# Designing a nanobody against a DUF2325 protein

The target is a DUF2325 domain-containing protein from Porcincola intestinalis.

Target sequence: MSIVIIGGNECMERDYLNLCKEHGCNAKVFCKYKSCMKDRIGNPDLMILFTHTVSHKMIKVALDSAGTGTQIVRTHTSSKTSLRSILRTYAQT

Starting nanobody, numbered sequentially along the chain: QVQLQESGGGSVQAGGSLRLSCVASGSIFRILMEDWYRQAPGKQRELVAGIAILGSTEYGDFVKGRFTISRDNAKNTVYLQMDSLKPEDTAVYYCAAWIRPTPRSVSLYWGHGTQVTVSS

A model of the two together, with the target as the first chain:
């Protein structure tokens, strides 16, 4: 399963990647907006938005880049506990 | 030519309840996320609640379990159930939605707002 994470805490980027890997998922993390982001998002199976930390511009670019089959999950908190809960609920083993 | 229309606002006494509705209409391929925002005079617009296409939800910290967002996909309608209302909840409430009008595009659309007034 391929995952794209939008937002969150930059200091936790490695933690997000490691947690996704523990669930058998390949992840890309974009904690902040960068102009190259739309070319790098690809067509993931799941997009996770930590909406607390992102602008509407960043959300638009992320959603524009996502395919029509990409599933969208949103959450306010960007903790490891929050991400673990999402992965258990929406990520297939 | 997507339109969002709120309804269900009005005046209630403190401790009362209201249910807001927002109907999306027009050229819609897919609704990805729906939000309720509010804005009181002299304050910044703030997120009240949001829901994503898979059903994940989030709430502003001030909600503290008093409000519930829900969605009826068959009607393209999102609801905000507001219980235990306080005078501090007095504001204009706006529906917003991230919608694909076509498979290749997405935009953020806004409703016109509905007034909620809570009297002590």

All structures and effects of sequence changes described here are computed predictions, not measurements.

1. What does S56N, in the binder's CDR2, do to binding? Nothing notable; predicted binding holds steady. Serine and asparagine both hydrogen-bond to the backbone of target R74, which may be why either serves. Asparagine adds packing against target V73, R74 and Y90, but binder A52 and I53 lose contacts along the target's strand. The starting design remains the parent, the best so far and the basis for the next design.

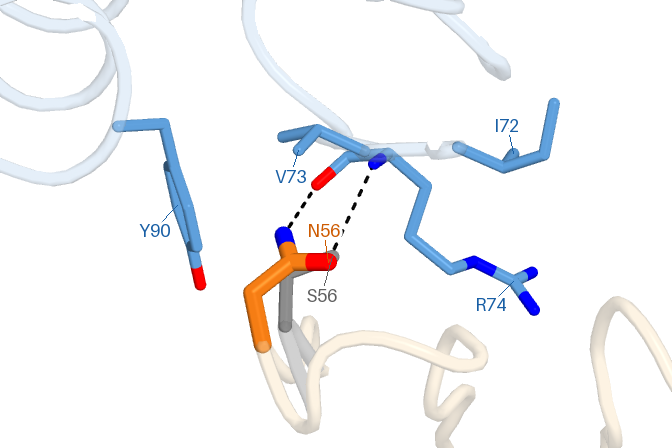
S56N beside target I72, V73, R74 and Y90, with the old side chain gray, the new one orange and target residues blue. Throughout, dashed lines are the polar contacts of just the one model drawn; the text goes by what most predictions agree on, which may be fewer bonds.

2. Is V106L, in CDR3, better, worse or a tie? A predicted tie. Valine rests against target L63 and D64 while its backbone hydrogen-bonds to K60 and D64 on the same helix. The longer leucine also packs against K60 but gives up the bond to D64, so gain and loss may cancel. The parent stays.

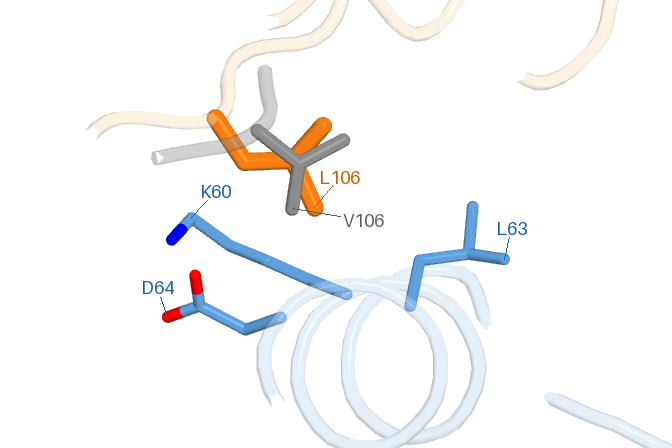
V106L with target K60, L63 and D64.

3. What is the expected outcome of P103S, in CDR3? Probably improved binding. Proline only grazes target T68, and serine has no lasting partner, so direct contacts do not explain the gain. Freed of the rigid proline ring, the loop may settle differently: binder R100 gains a hydrogen bond to the backbone of target D64, while other contacts come and go. This design becomes the parent.

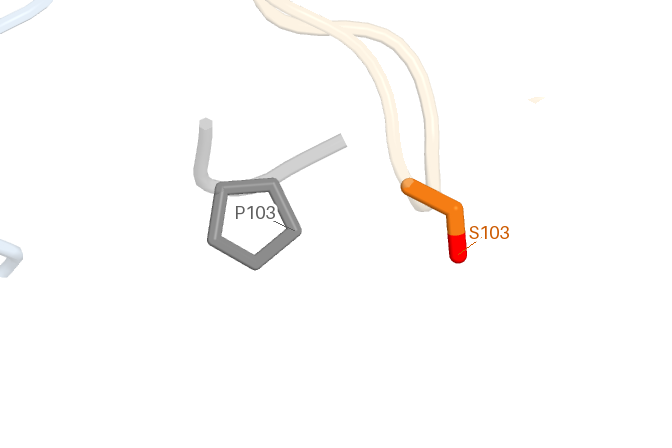
P103S, with the old binder laid onto the new pose and no target residue near enough to draw.

4. Is a design combining A52T, S56N and E58D in CDR2 likely to gain or lose affinity? It is predicted to gain. Threonine keeps alanine's packing, adds target V73 and hydrogen-bonds to the backbone of target I72. Asparagine preserves the bond to the backbone of target R74. The shorter aspartate trades glutamate's salt bridge to target R74 and bond to T51 for hydrogen bonds to the side chain and backbone of target H76, which binder Y59 and D61 now engage too. This wider network may explain the gain, though no single replacement can be credited. All three enter the parent.

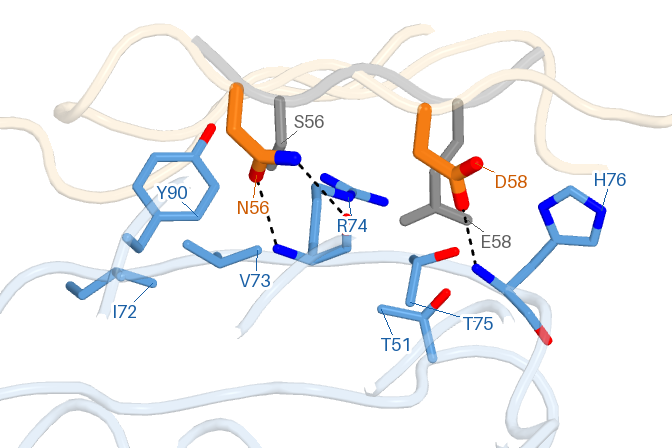
E58D and S56N with target T51, I72, V73, R74, T75, H76 and Y90.

5. Assume D35G is introduced in CDR1. Is binding predicted to drop? No, it is predicted to stay level. Glycine gives up aspartate's salt bridge to target R74, but binder D58 forms one with that arginine, perhaps covering the loss. The parent keeps D35.

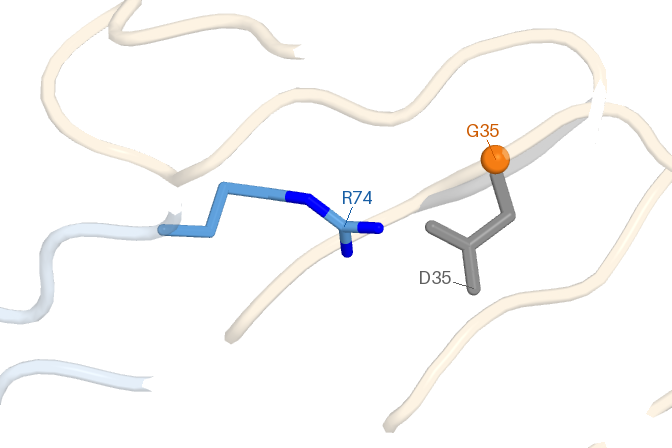
D35G with target R74.

6. Should D35R go into an affinity-maturation round? No; it is predicted to undermine binding severely. The acid that pairs with target R74 becomes a long, positively charged side chain. No reliable bound arrangement emerges, so new contacts cannot be described. Since glycine is tolerated here, repulsion or crowding is a likelier cause than the missing salt bridge alone. The parent is unchanged.

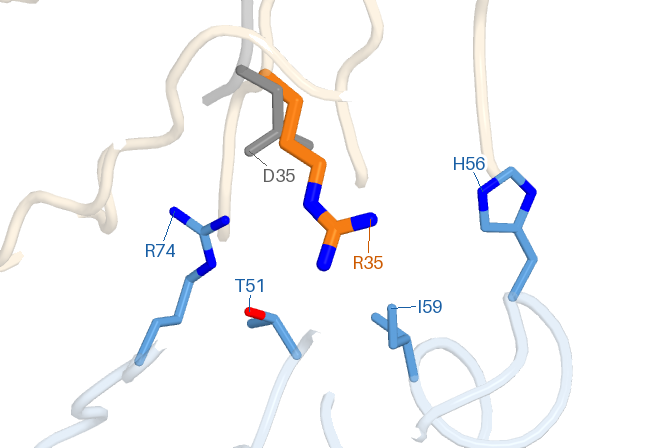
D35R with target T51, H56, I59 and R74.

7. What does R104N, in CDR3, do to binding? Predicted binding stays about the same. Arginine only brushes target D64, and asparagine makes no persistent contact, so the positive charge seems to contribute little. The replacement is not carried forward.

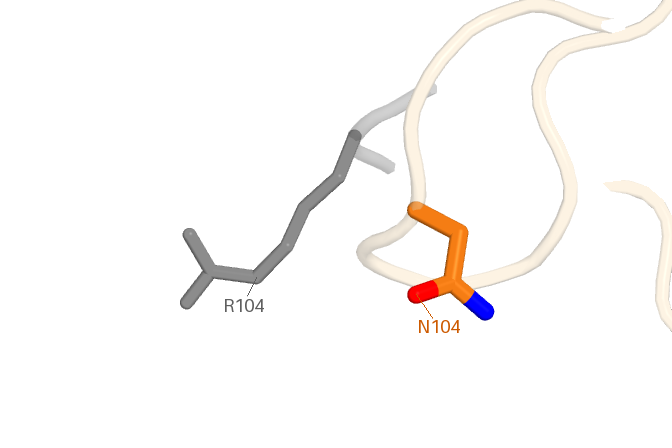
R104N, with no target residue close enough to show.

8. Is the design with R30Y, L54Q and R104D, one in each CDR, better, worse or a tie? It ties in the prediction. Tyrosine still packs against target T68 but loses arginine's bonds to the backbone of G67 and T68. Glutamine exchanges leucine's contact with target Y90 for hydrogen bonds to the backbone of T70 and I72. Aspartate at binder position 104 finds no steady partner. Opposing effects may cancel, and the parent stands.

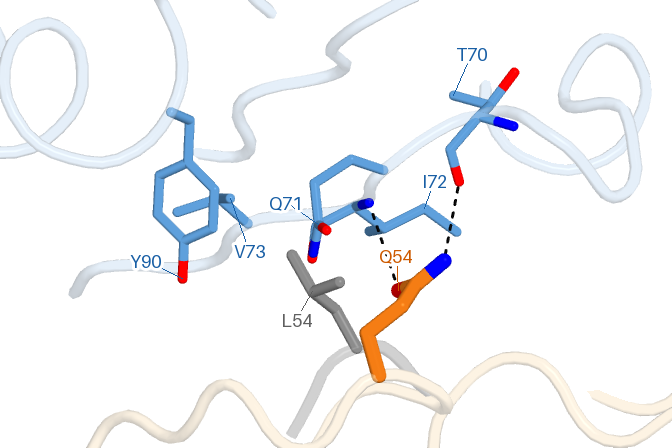
L54Q with target T70, Q71, I72, V73 and Y90.

9. What is the expected outcome of L54S, in CDR2? Binding probably improves. Leucine lies against target Q71 and Y90; serine keeps the Q71 contact and hydrogen-bonds to the backbone of target I72. A small hydroxyl-bearing side chain seems to suit this accessible stretch of strand, even though binder R30 loses its bonds to the target's backbone. L54S joins the parent.

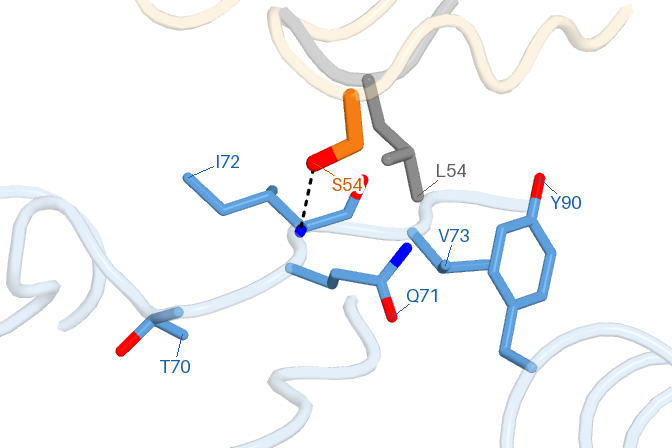
L54S with target T70, Q71, I72, V73 and Y90.

10. Is V106T likely to gain or lose affinity? Likely neither; predicted affinity holds. Threonine has nearly the shape of valine and keeps both the backbone hydrogen bonds to target K60 and D64 and the packing against L63. A further hydrogen bond takes the place of packing on D64, with no evident benefit. The parent retains valine.

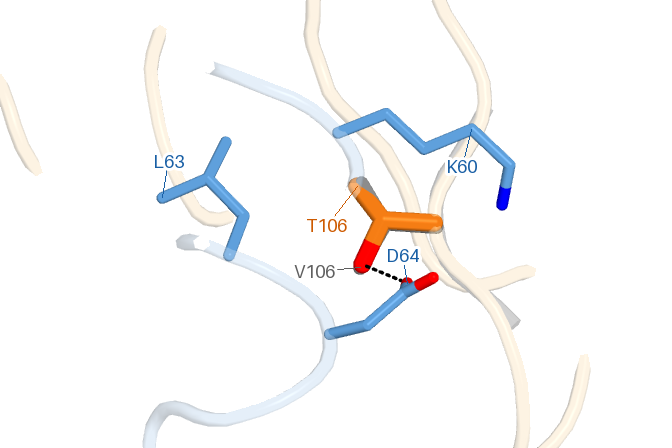
V106T with target K60, L63 and D64.

11. Assume N56H and Y59F in CDR2 are introduced with R100S in CDR3. Is binding predicted to drop? Yes, sharply. Histidine keeps the bond to the backbone of target R74 and adds packing on Y90, while phenylalanine keeps the backbone bond to target H76. Serine, however, loses arginine's hydrogen bonds to the backbone of target L63 and D64. That makes R100S the leading suspect, although it is not tested alone. None of the three is kept.

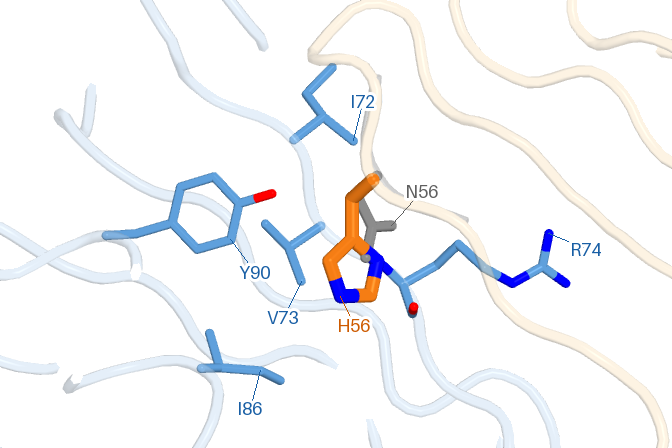
Binder N56H with target I72, V73, R74, I86 and Y90.

12. Should N56E go into an affinity-maturation round? No; it is predicted to weaken binding. Glutamate still packs against target V73 and now packs on and hydrogen-bonds to Y90, but the bond to the backbone of target R74 is gone. Serine, asparagine and histidine all make that bond and can all donate hydrogen, which a charged glutamate cannot. This position seems to prefer a donor, and the parent keeps asparagine.

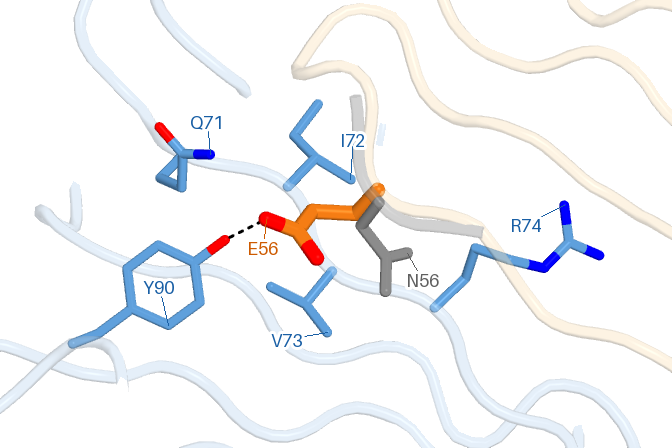
N56E with target Q71, I72, V73, R74 and Y90.

13. What does S54M do to binding? It weakens predicted binding. Methionine lacks serine's hydrogen bond to the backbone of target I72 and hardly reaches Q71. Contacts gained elsewhere apparently do not compensate. Leucine also trails serine here, suggesting that a polar bond is worth more than hydrophobic bulk. Serine stays in the parent.

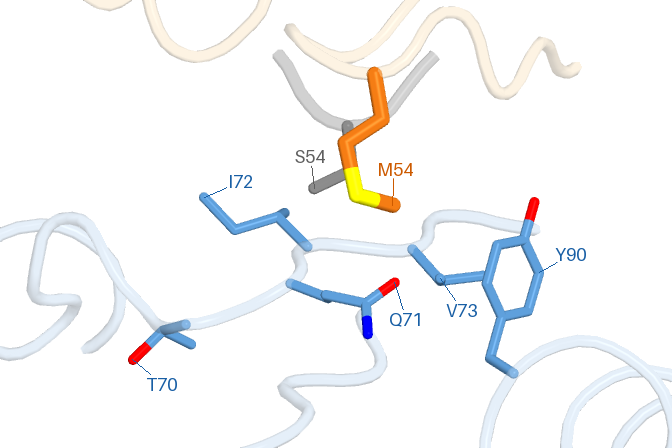
S54M with target T70, Q71, I72, V73 and Y90.

14. Is D58S better, worse or a tie? Worse, by prediction. Aspartate packs against target T75 and H76 and hydrogen-bonds to the histidine's side chain and backbone. Serine bonds to target R74 instead, and binder D61 also loses its bond to target H76. The thinner network around that histidine probably accounts for the decline, and the parent keeps aspartate.

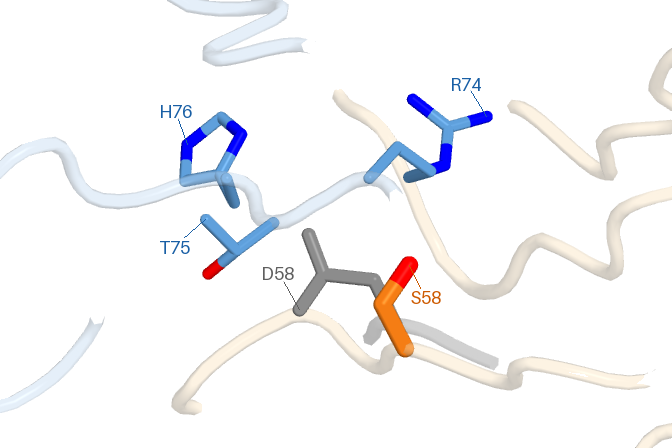
D58S with target R74, T75 and H76.

15. What is the expected outcome of V106Q? Probably greatly diminished binding. Glutamine retains none of valine's steady contacts with target K60, L63 and D64. The disturbance reaches CDR2, where binder T52 and S54 lose their bonds to the backbone of target I72. Leucine and threonine are both tolerated, so the trouble may be length combined with polarity. The parent stands.

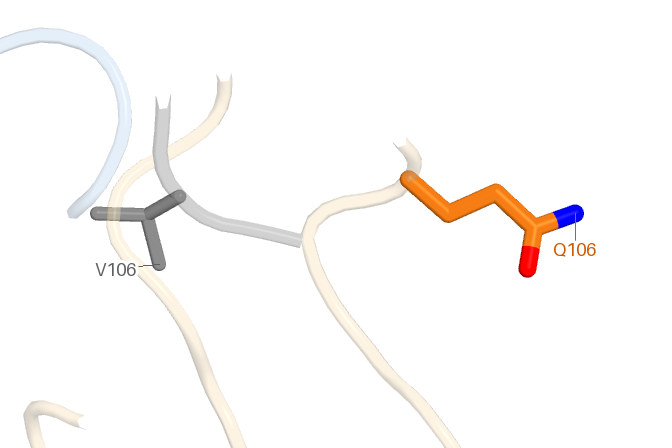
V106Q, with the old binder laid onto the new pose and no target residue near enough to draw.

16. Is a design with G50A, T52R and Y59H in CDR2 likely to gain or lose affinity? It is predicted to lose a great deal. Alanine, like glycine, only skims target R74. Arginine bonds to that residue's backbone but brings two positive charges together and forfeits threonine's bond to target I72. Histidine loses the backbone link to target H76, and binder S54 and N56 lose their bonds to the strand. Repulsion is a plausible cause, but the three effects cannot be separated. The parent is retained.

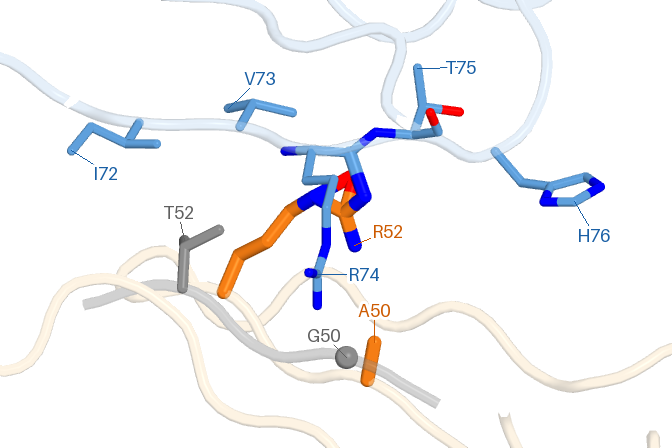
T52R and G50A with target I72, V73, R74, T75 and H76.

The best overall is design 9, which carries A52T, L54S, S56N, E58D and P103S. It is predicted to bind far better than the starting nanobody, and its interface is modelled with confidence.

Final sequence: QVQLQESGGGSVQAGGSLRLSCVASGSIFRILMEDWYRQAPGKQRELVAGITISGNTDYGDFVKGRFTISRDNAKNTVYLQMDSLKPEDTAVYYCAAWIRPTSRSVSLYWGHGTQVTVSS

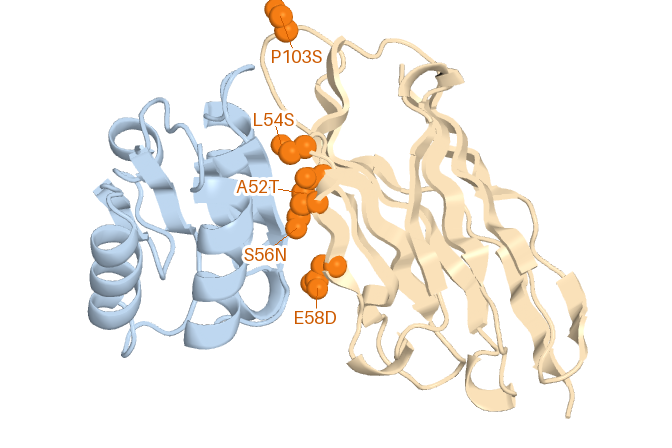
The final complex, with the target pale blue, the binder pale orange and side chains that differ from the start as orange spheres.

The predictions favor a binder that holds both the target's Q71–T75 strand and its H56–D64 helix. Along the strand, they favor compact hydrogen-bond donors in CDR2: T52 and S54 for the backbone of target I72, and asparagine or serine at 56 for the backbone of target R74. Binder D58, supported by Y59 and D61, secures the adjoining target H76. In CDR1, M33 packs against target L49 and R74, while D35 supplies a salt bridge that appears replaceable.

On the target's helix, binder L32, W98 and L108 provide hydrophobic packing, though none is varied here. The long side chain of binder R100 reaches the helix backbone and seems worth keeping. Binder position 106 accepts valine, leucine or threonine, and serine is favored over proline at 103.

In the binder, the predictions argue against arginine near target R74 (at 35 and probably at 52), hydrophobic bulk at 54, glutamate at 56, serine at 58 and glutamine at 106.